The target is the copper resistance protein CopC from Alphaproteobacteria.

Target sequence: MHHMKVVCLLLGLALIPARCQAGTILITEQEASLPNGRAGATSRGITRGPSVELVQPAEAAHSPVHFQVRFQAFGGNKIDLDTLRVSYLKSPEVDLMPRLMRFVQRSGIDIPDAEIPPGEHSFRIEVSDSEGRTRSSILVFKVVP

Starting minibinder sequence: NLRREFEYYYMMLMYQFRKQVMAELRRKGLGDGRAARRIYKKERKAYRAEIERQALEELAANQ

Predicted complex (target, then binder):
């Protein structure tokens, strides 16, 4: 019998230090300098999974970047945010969920001022809908000095 | 916005829960395939219900 300790703290309003600047370091210089990872096998076994669209930036941008991704489920389905995974495609891959989670909503990801070093950056975003249909997408853009 | 802070905290709890469960499933040799995801969804449903139950009990205890 597994008794999972459930820490039920409704006080998730622990004081968050107020900042005058909302900049978010999305990718560190050290992470950007890692060897490129393989895009790998993206899982596209389900043709009617939710859509994942990079709204911003376009192919090239200056940092800080407005990083915006849109999710859309079909057929009356909803996006299942518990399934969302965002990885920076380096070797080893970097799990970006902890640093971007506060910017996630069911409609997508919206980071107004993401700090990203110059260079080309590739991300894998995987998400499923309420019927378990999964989309895995590779998003690529360049940051210029 | 107070609602977004609650949603963020809830997402953090669910993220940590998923990591724990998926790690345990890997140790049992189930990997992260469809069978493992089905087990995770069942455990997730139970965990969400427990969070809600404990939250209600805390509210009742503070009256």
């Amino acid at each position: 019998m597994h008794h999972m300790k459930v820490v039920c703290l409704l006080l998730g309003l622990a004081l968050i230090p107020a900042r005058c600047q909302a900049g978010t370091i999305l990718i560190t210089e050290q992470e950007a300098s890692l060897p490129n990872g393989r895009a790998g096998a993206t899982s596209r076994g389900i043709t009617r999974g939710p859509s994942v669209e990079l709204v911003q930036p376009a192919e090239a941008a200056h940092s800080p970047v407005h990083f915006q991704v849109r999710f859309q489920a079909f057929g009356g389905n909803k996006i299942d945010l518990d399934t969302l995974r965002v990885s920076y495609l380096k070797s080893p891959e970097v799990d970006l969920m902890p640093r971007l989670m506060r910017f996630v909503q069911r409609s997508g990801i919206d980071i107004p001022d993401a700090e990203i070093p110059p260079g080309e950056h590739s991300f894998r975003i995987e998400v499923s809908d309420s019927e378990g249909r999964t989309r895995s997408s590779i998003l690529v853009f360049k940051v210029v000095p | 916005n107070l609602r977004r802070e609650f949603e963020y905290y809830y997402m953090m709890l669910m993220y940590q829960f998923r990591k724990q469960v998926m790690a345990e499933l890997r140790r049992k040799g189930l990997g992260d395939g469809r069978a493992a995801r089905r087990i995770y969804k069942k455990e997730r449903k139970a965990y969400r219900a427990e969070i809600e139950r404990q939250a209600l009990e805390e509210l009742a205890a503070n009256q």

Nothing here was measured at the bench: all structures and effects on binding are computed predictions.

## Step 1: Y15W, E24D and E50N

Together, the binder substitutions Y15W, E24D and E50N came out behind in the prediction. Y15, on helix 1, had hydrogen-bonded to the target's D95 and rested against M97, P98 and M101, whereas E24 and E50 had no lasting contacts. The variant could not be placed reliably. Tryptophan is bulkier and lacks tyrosine's hydroxyl, making it the likeliest cause, though it was not tested alone.

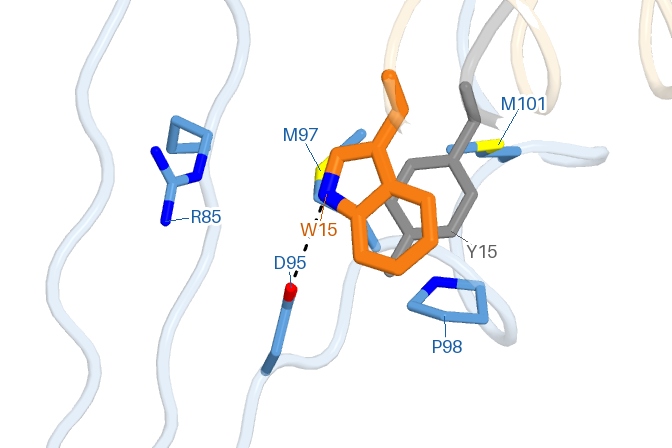
Y15W near target D95, M97, P98 and M101, with the old side chain gray, the new one orange and target residues blue, as in all close-ups. Throughout, dashed lines are the polar contacts of just the one model drawn; the text goes by what most predictions agree on, which may be fewer bonds.

## Step 2: Q54M

Q54M, on helix 2, left predicted affinity essentially unchanged. The glutamine had only grazed the target's C8, and methionine found no steady partner. The binder shifted, its Y9 leaving target L9 while its R4 and M12 reached target Q105 and L15. The starting design remained the parent sequence.

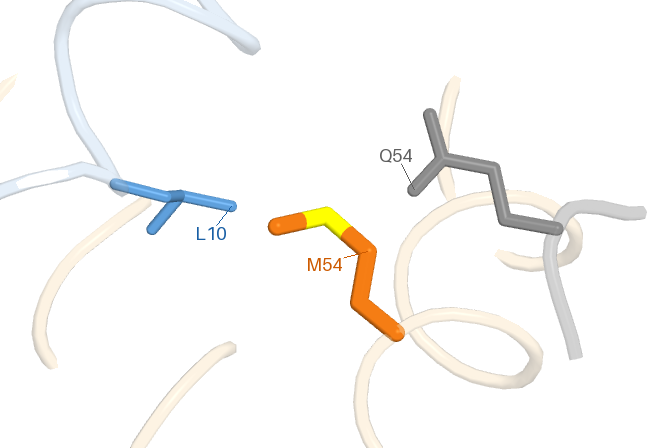
Q54M near target L10, with the old binder overlaid on the new pose.

## Step 3: E7L

With E7L, computed binding went up. The glutamate on helix 1 had made no stable contact, but leucine settled against the target's L81 and Q105, probably supplying a nonpolar surface that suited L81. As the binder shifted, its M11 also reached L81, Y10 hydrogen-bonded to target D82, and R48 replaced R44 as the partner of target D80. E7L entered the parent sequence.

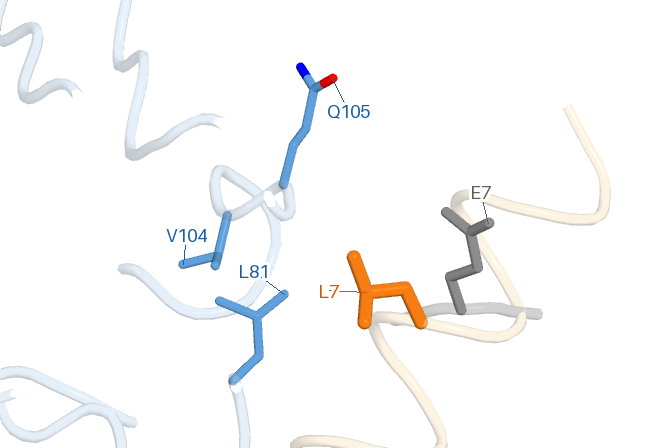
E7L with target L81, V104 and Q105.

## Step 4: R48H

R48H brought a predicted loss. From helix 2, the arginine had formed salt bridges to the target's D80 and D82. Histidine, shorter and mostly uncharged, kept neither. The binder moved and its R44 paired with D80, apparently without making up the difference.

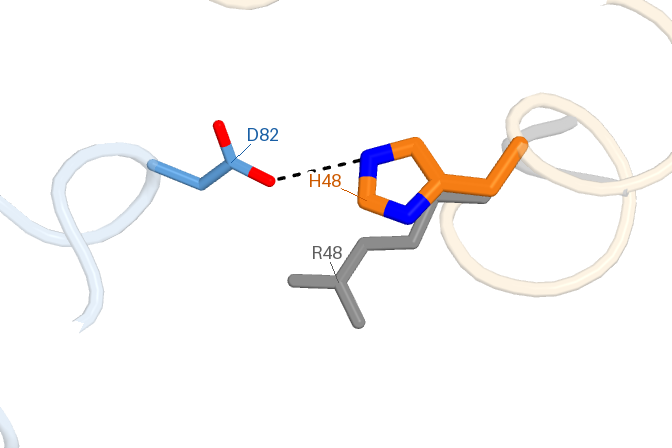
R48H near target D82, with the old binder overlaid on the new pose.

## Step 5: Y8I, Y10N and Y15N

Predicted affinity decreased sharply with Y8I, Y10N and Y15N, and no dependable pose emerged. Binder Y8 had lain against the target's M101 and R102, hydrogen-bonding to the latter, while Y10 had bonded to target D82 and Y15 had covered the patch from D95 to M101. Smaller side chains probably could not replace so much aromatic surface, but their separate effects were unresolved.

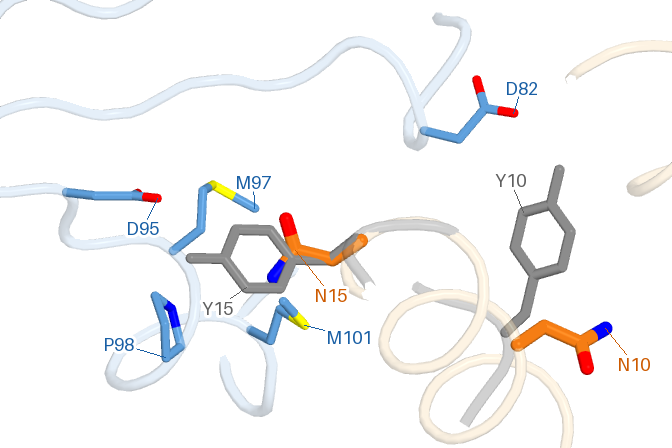
Y15N and Y10N with target D82, D95, M97, P98 and M101, the variant overlaid on the earlier pose.

## Step 6: Y8S

On its own, Y8S came out behind the parent sequence in the prediction. Serine still touched the target's R102 in a shifted pose, but lost the hydrogen bond and the contact with M101. A hydroxyl was seemingly of little use without the ring's reach and breadth.

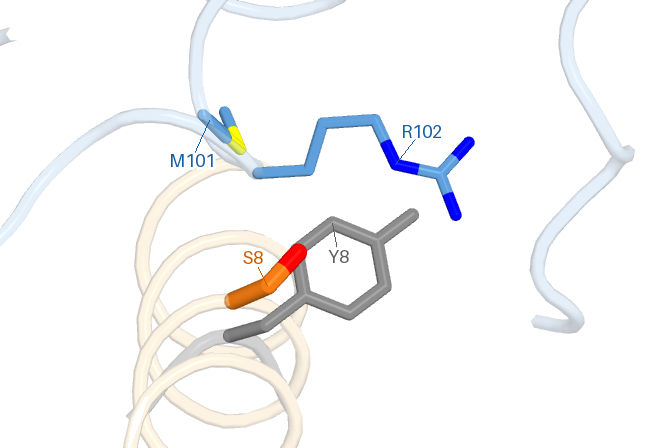
Y8S with target M101 and R102, the old binder overlaid on the new pose.

## Step 7: L7R

Computed binding went down with L7R. Arginine hydrogen-bonded to the backbone of the target's V104, but the binder moved and leucine's packing against L81 and Q105 disappeared. Here a new polar bond appeared to be worth less than a nonpolar fit.

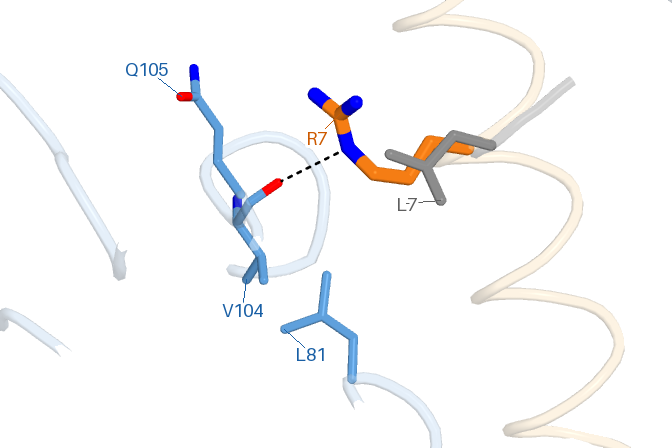
L7R with target L81, V104 and Q105, the old binder overlaid on the new pose.

## Step 8: R18V

R18V gave a predicted loss. On helix 1, R18 had lain against the target's R85, which might look unfavorable because both are positive. Yet valine made no lasting contact, and the binder adopted a different pose. Arginines can stack despite their charges, and that packing may have outweighed the repulsion.

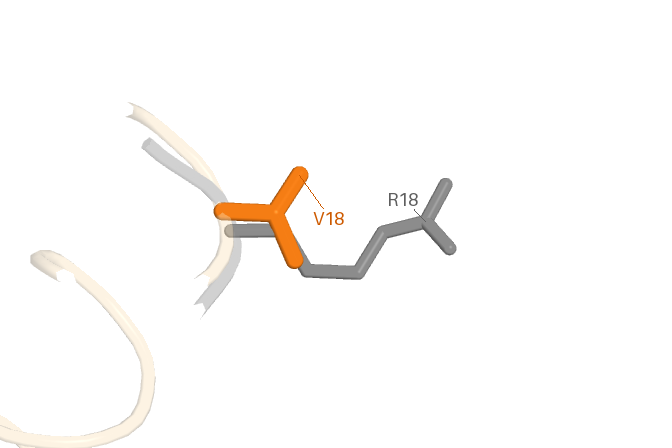
R18V, with the old binder overlaid on the new pose and no target residue near enough to draw.

## Step 9: M12V

The prediction for M12V was about level with the parent sequence. Both side chains touched the target's M101 from helix 1, suggesting that this contact did not require methionine's length. The substitution was not kept.

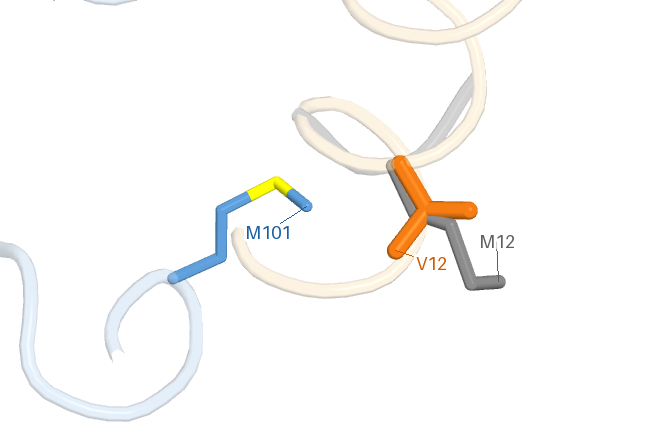
M12V beside target M101.

## Step 10: Y15E

Y15E caused a large predicted loss, leaving the binder without a credible placement. Glutamate removed the ring that had covered the target's M97, P98 and M101, and swapped a hydrogen-bond donor for a negative charge near D95. Either effect could have mattered. Unlike steps 1 and 5, this step isolated the importance of binder Y15.

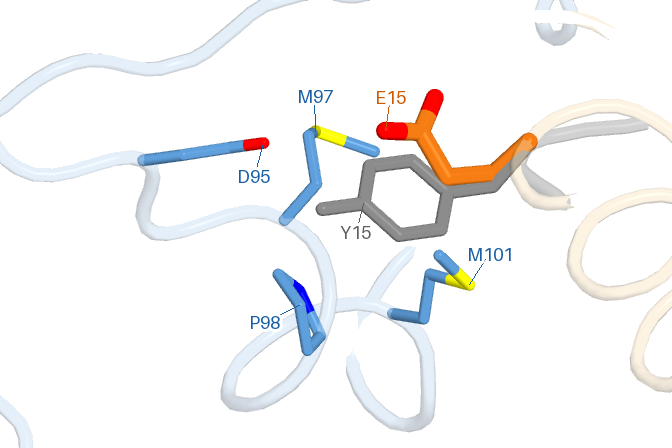
Y15E with target D95, M97, P98 and M101, the variant overlaid on the earlier pose.

## Step 11: R18F

Predicted affinity decreased steeply with R18F. The arginine's contact with target R85 gave way to a complex that could not be modelled with confidence. An aromatic ring can pair well with arginine in principle, but together with step 8 this suggested a need for a long, flexible, polar side chain.

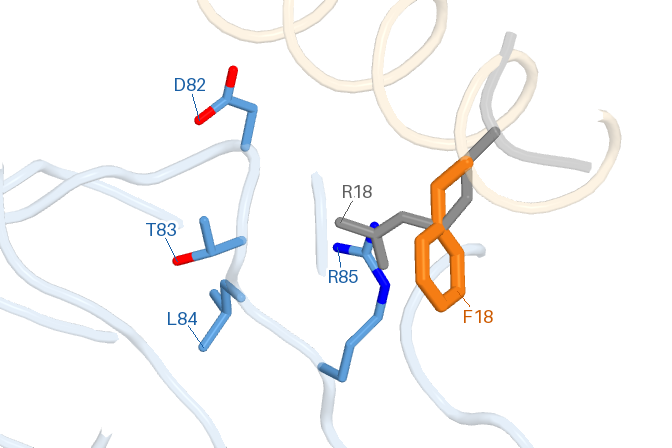
R18F with target D82, T83, L84 and R85.

## Step 12: R48Q

R48Q came out behind in the prediction. Glutamine managed a hydrogen bond to the target's D82, but being neutral it could not reproduce arginine's salt bridges to D80 and D82. As with histidine, the missing positive charge was the likely cost.

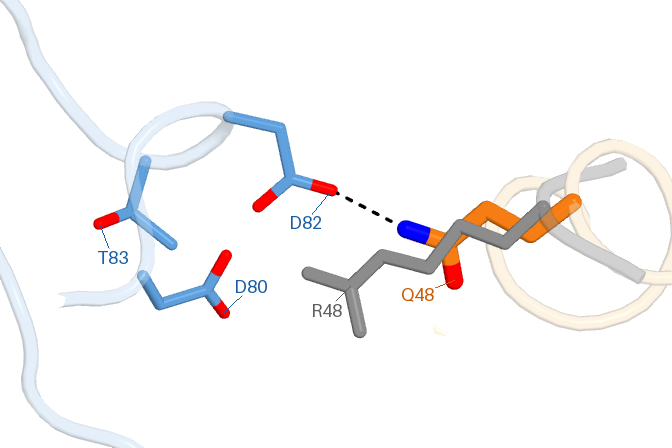
R48Q with target D80, D82 and T83.

## Step 13: R4K, Y8F and R18G

Combining R4K, Y8F and R18G sent computed binding far down, and the pose became uncertain. Binder R4 had rested on the target's Q105. Phenylalanine lacked the hydroxyl of Y8, which had bonded to target R102, and glycine left no side chain to meet target R85. Earlier results made R18G a suspect, but no substitution could be singled out.

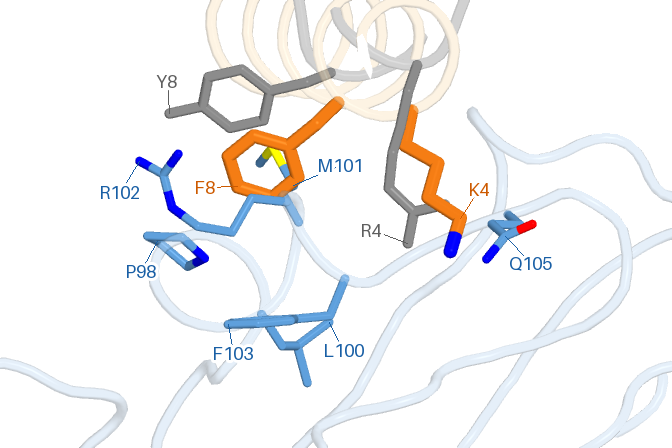
Y8F and R4K with target P98, M101, R102, F103 and Q105, the variant overlaid on the earlier pose.

## Step 14: R48E

The predicted loss from R48E was large. Glutamate made no steady contact, presumably repelled by the target's D80 and D82. In the shifted pose, binder Y10 and M14 left D82, while Y40 and R44 engaged it instead. Reversing the charge cost more than the histidine or glutamine had, supporting an electrostatic role for position 48.

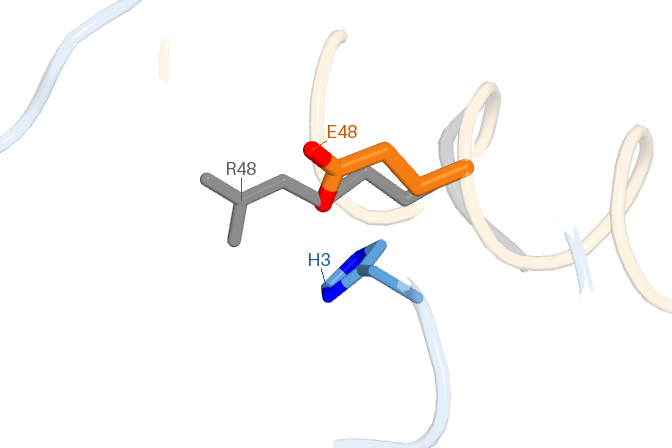
R48E near target H3, with the old binder overlaid on the new pose.

## Step 15: M12K

M12K produced a large predicted gain and joined the parent sequence. Lysine lay against the target's M101, as methionine and valine had. Elsewhere, binder R44 gained contact with target D82, while M11 lost target L81 and R48 lost its bridge to target D80. These contacts did not explain the gain.

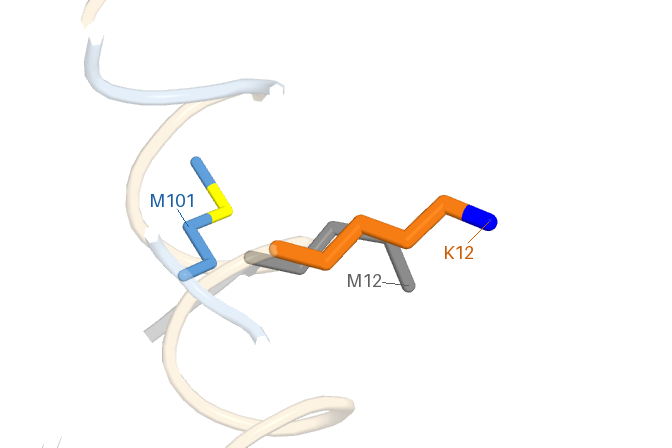
M12K beside target M101.

## Step 16: L7S

With L7S, predicted affinity decreased greatly. Small, polar serine lost leucine's contacts with the target's L81 and Q105, and the binder shifted. Glutamate, arginine and serine had now all trailed leucine, pointing to a need for nonpolar bulk at position 7.

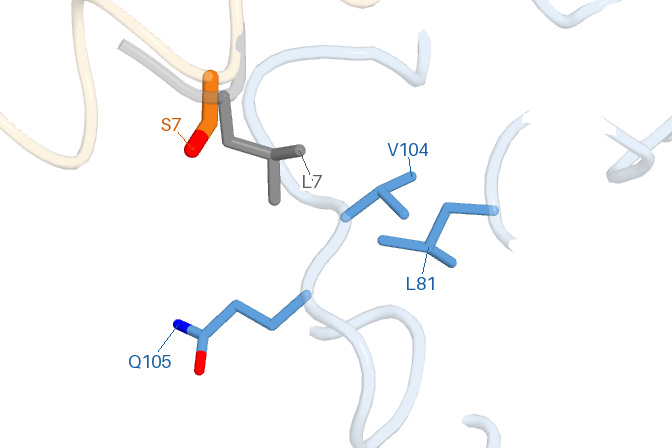
L7S with target L81, V104 and Q105.

## Step 17: Y9L, Y10R and M11L

Y9L, Y10R and M11L together came out ahead in the prediction and were carried into the parent sequence. Position 9 had no steady contact before or after. R10 turned tyrosine's hydrogen bond with the target's D82 into a salt bridge, and L11 added target L81 to methionine's contacts with M101 and V104. Binder R48 also regained target D80, while R44 left D82. Better charge pairing and nonpolar fit were both plausible causes, but neither was isolated.

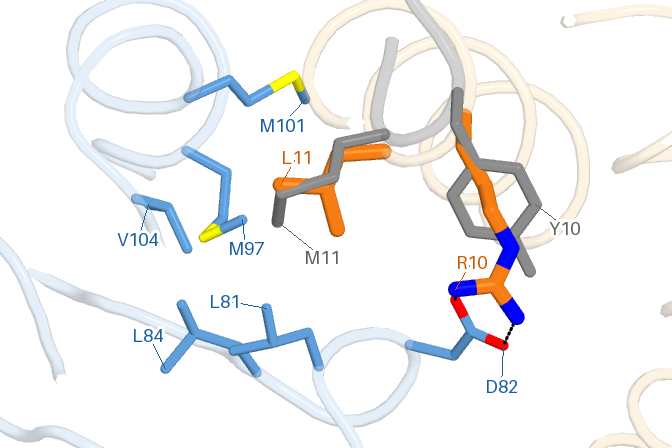
M11L and Y10R with target L81, D82, L84, M97, M101 and V104.

## Step 18: R4K, R10G and Y40F

Computed binding went down markedly with R4K, R10G and Y40F. Lysine lost R4's hydrogen bond to the backbone of target R102 and only brushed Q105. Glycine removed the salt bridge to target D82 and may have loosened helix 1, while position 40 stayed marginal. Binder L7 and L11 lost target L81 and M101, respectively, and R48 lost D80. New bridges from binder R44 to both aspartates apparently did not compensate, and the loss could not be assigned to one substitution.

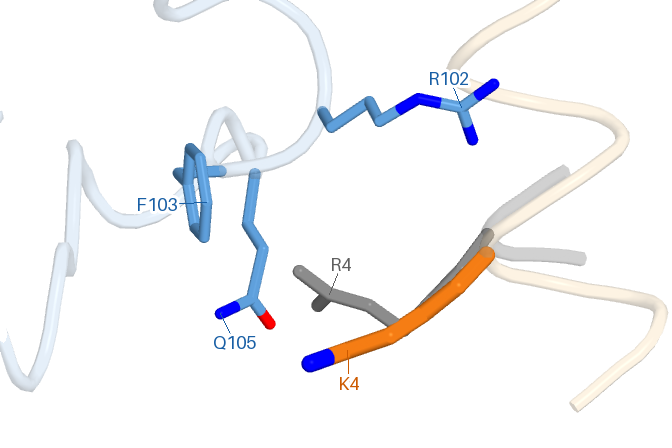
R4K with target R102, F103 and Q105.

## Step 19: R37E

R37E made no clear difference to predicted affinity and was not kept. The arginine on helix 2 had lacked a steady partner. Glutamate formed a salt bridge with the target's R85 but sat near its E126, and binder R44 also approached R85. Attraction and repulsion may have cancelled.

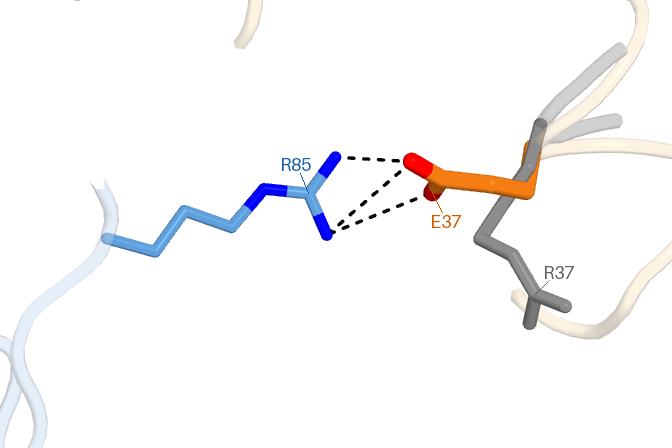
R37E with target R85.

## What the target wants from a binder

The best design came from step 17 and carried E7L, Y9L, Y10R, M11L and M12K. It came out far ahead of the start in the prediction, with a confidently modelled interface.

Final sequence: NLRREFLYLRLKLMYQFRKQVMAELRRKGLGDGRAARRIYKKERKAYRAEIERQALEELAANQ

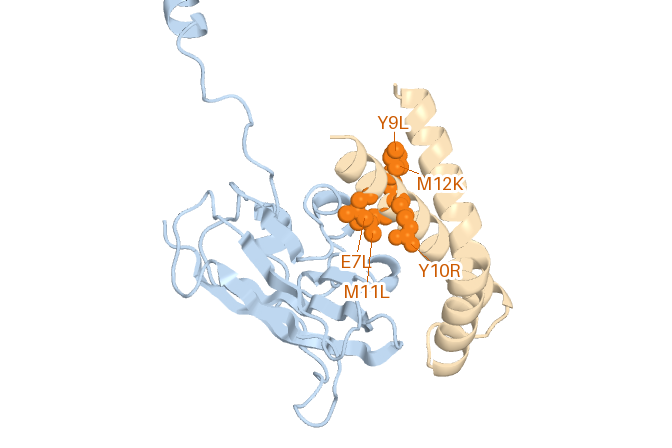
The whole final complex, with the target pale blue, the binder pale orange and side chains that differ from the start as orange spheres.

The predictions favored a nonpolar face on helix 1, with leucines at binder positions 7 and 11 covering the target's L81, M101, V104 and Q105. They favored tyrosine at 8, against target M101 and R102, and especially at 15, bonding to target D95 over M97, P98 and M101.

Around that face, they favored positive charge toward the target's D80 and D82, supplied by binder R48 and R10, with M14 alongside. Binder R4 held target R102 and Q105, although R4 and R10 were never changed alone. Arginine at 18 was preferred despite facing target R85, and so was lysine at 12, for unclear reasons.

The predictions argued against polar or charged side chains at binder position 7, shrinking either tyrosine, valine or phenylalanine at 18, and neutral residues at 48. Above all, they disfavored negative charge at 15 or 48, next to the target's aspartates.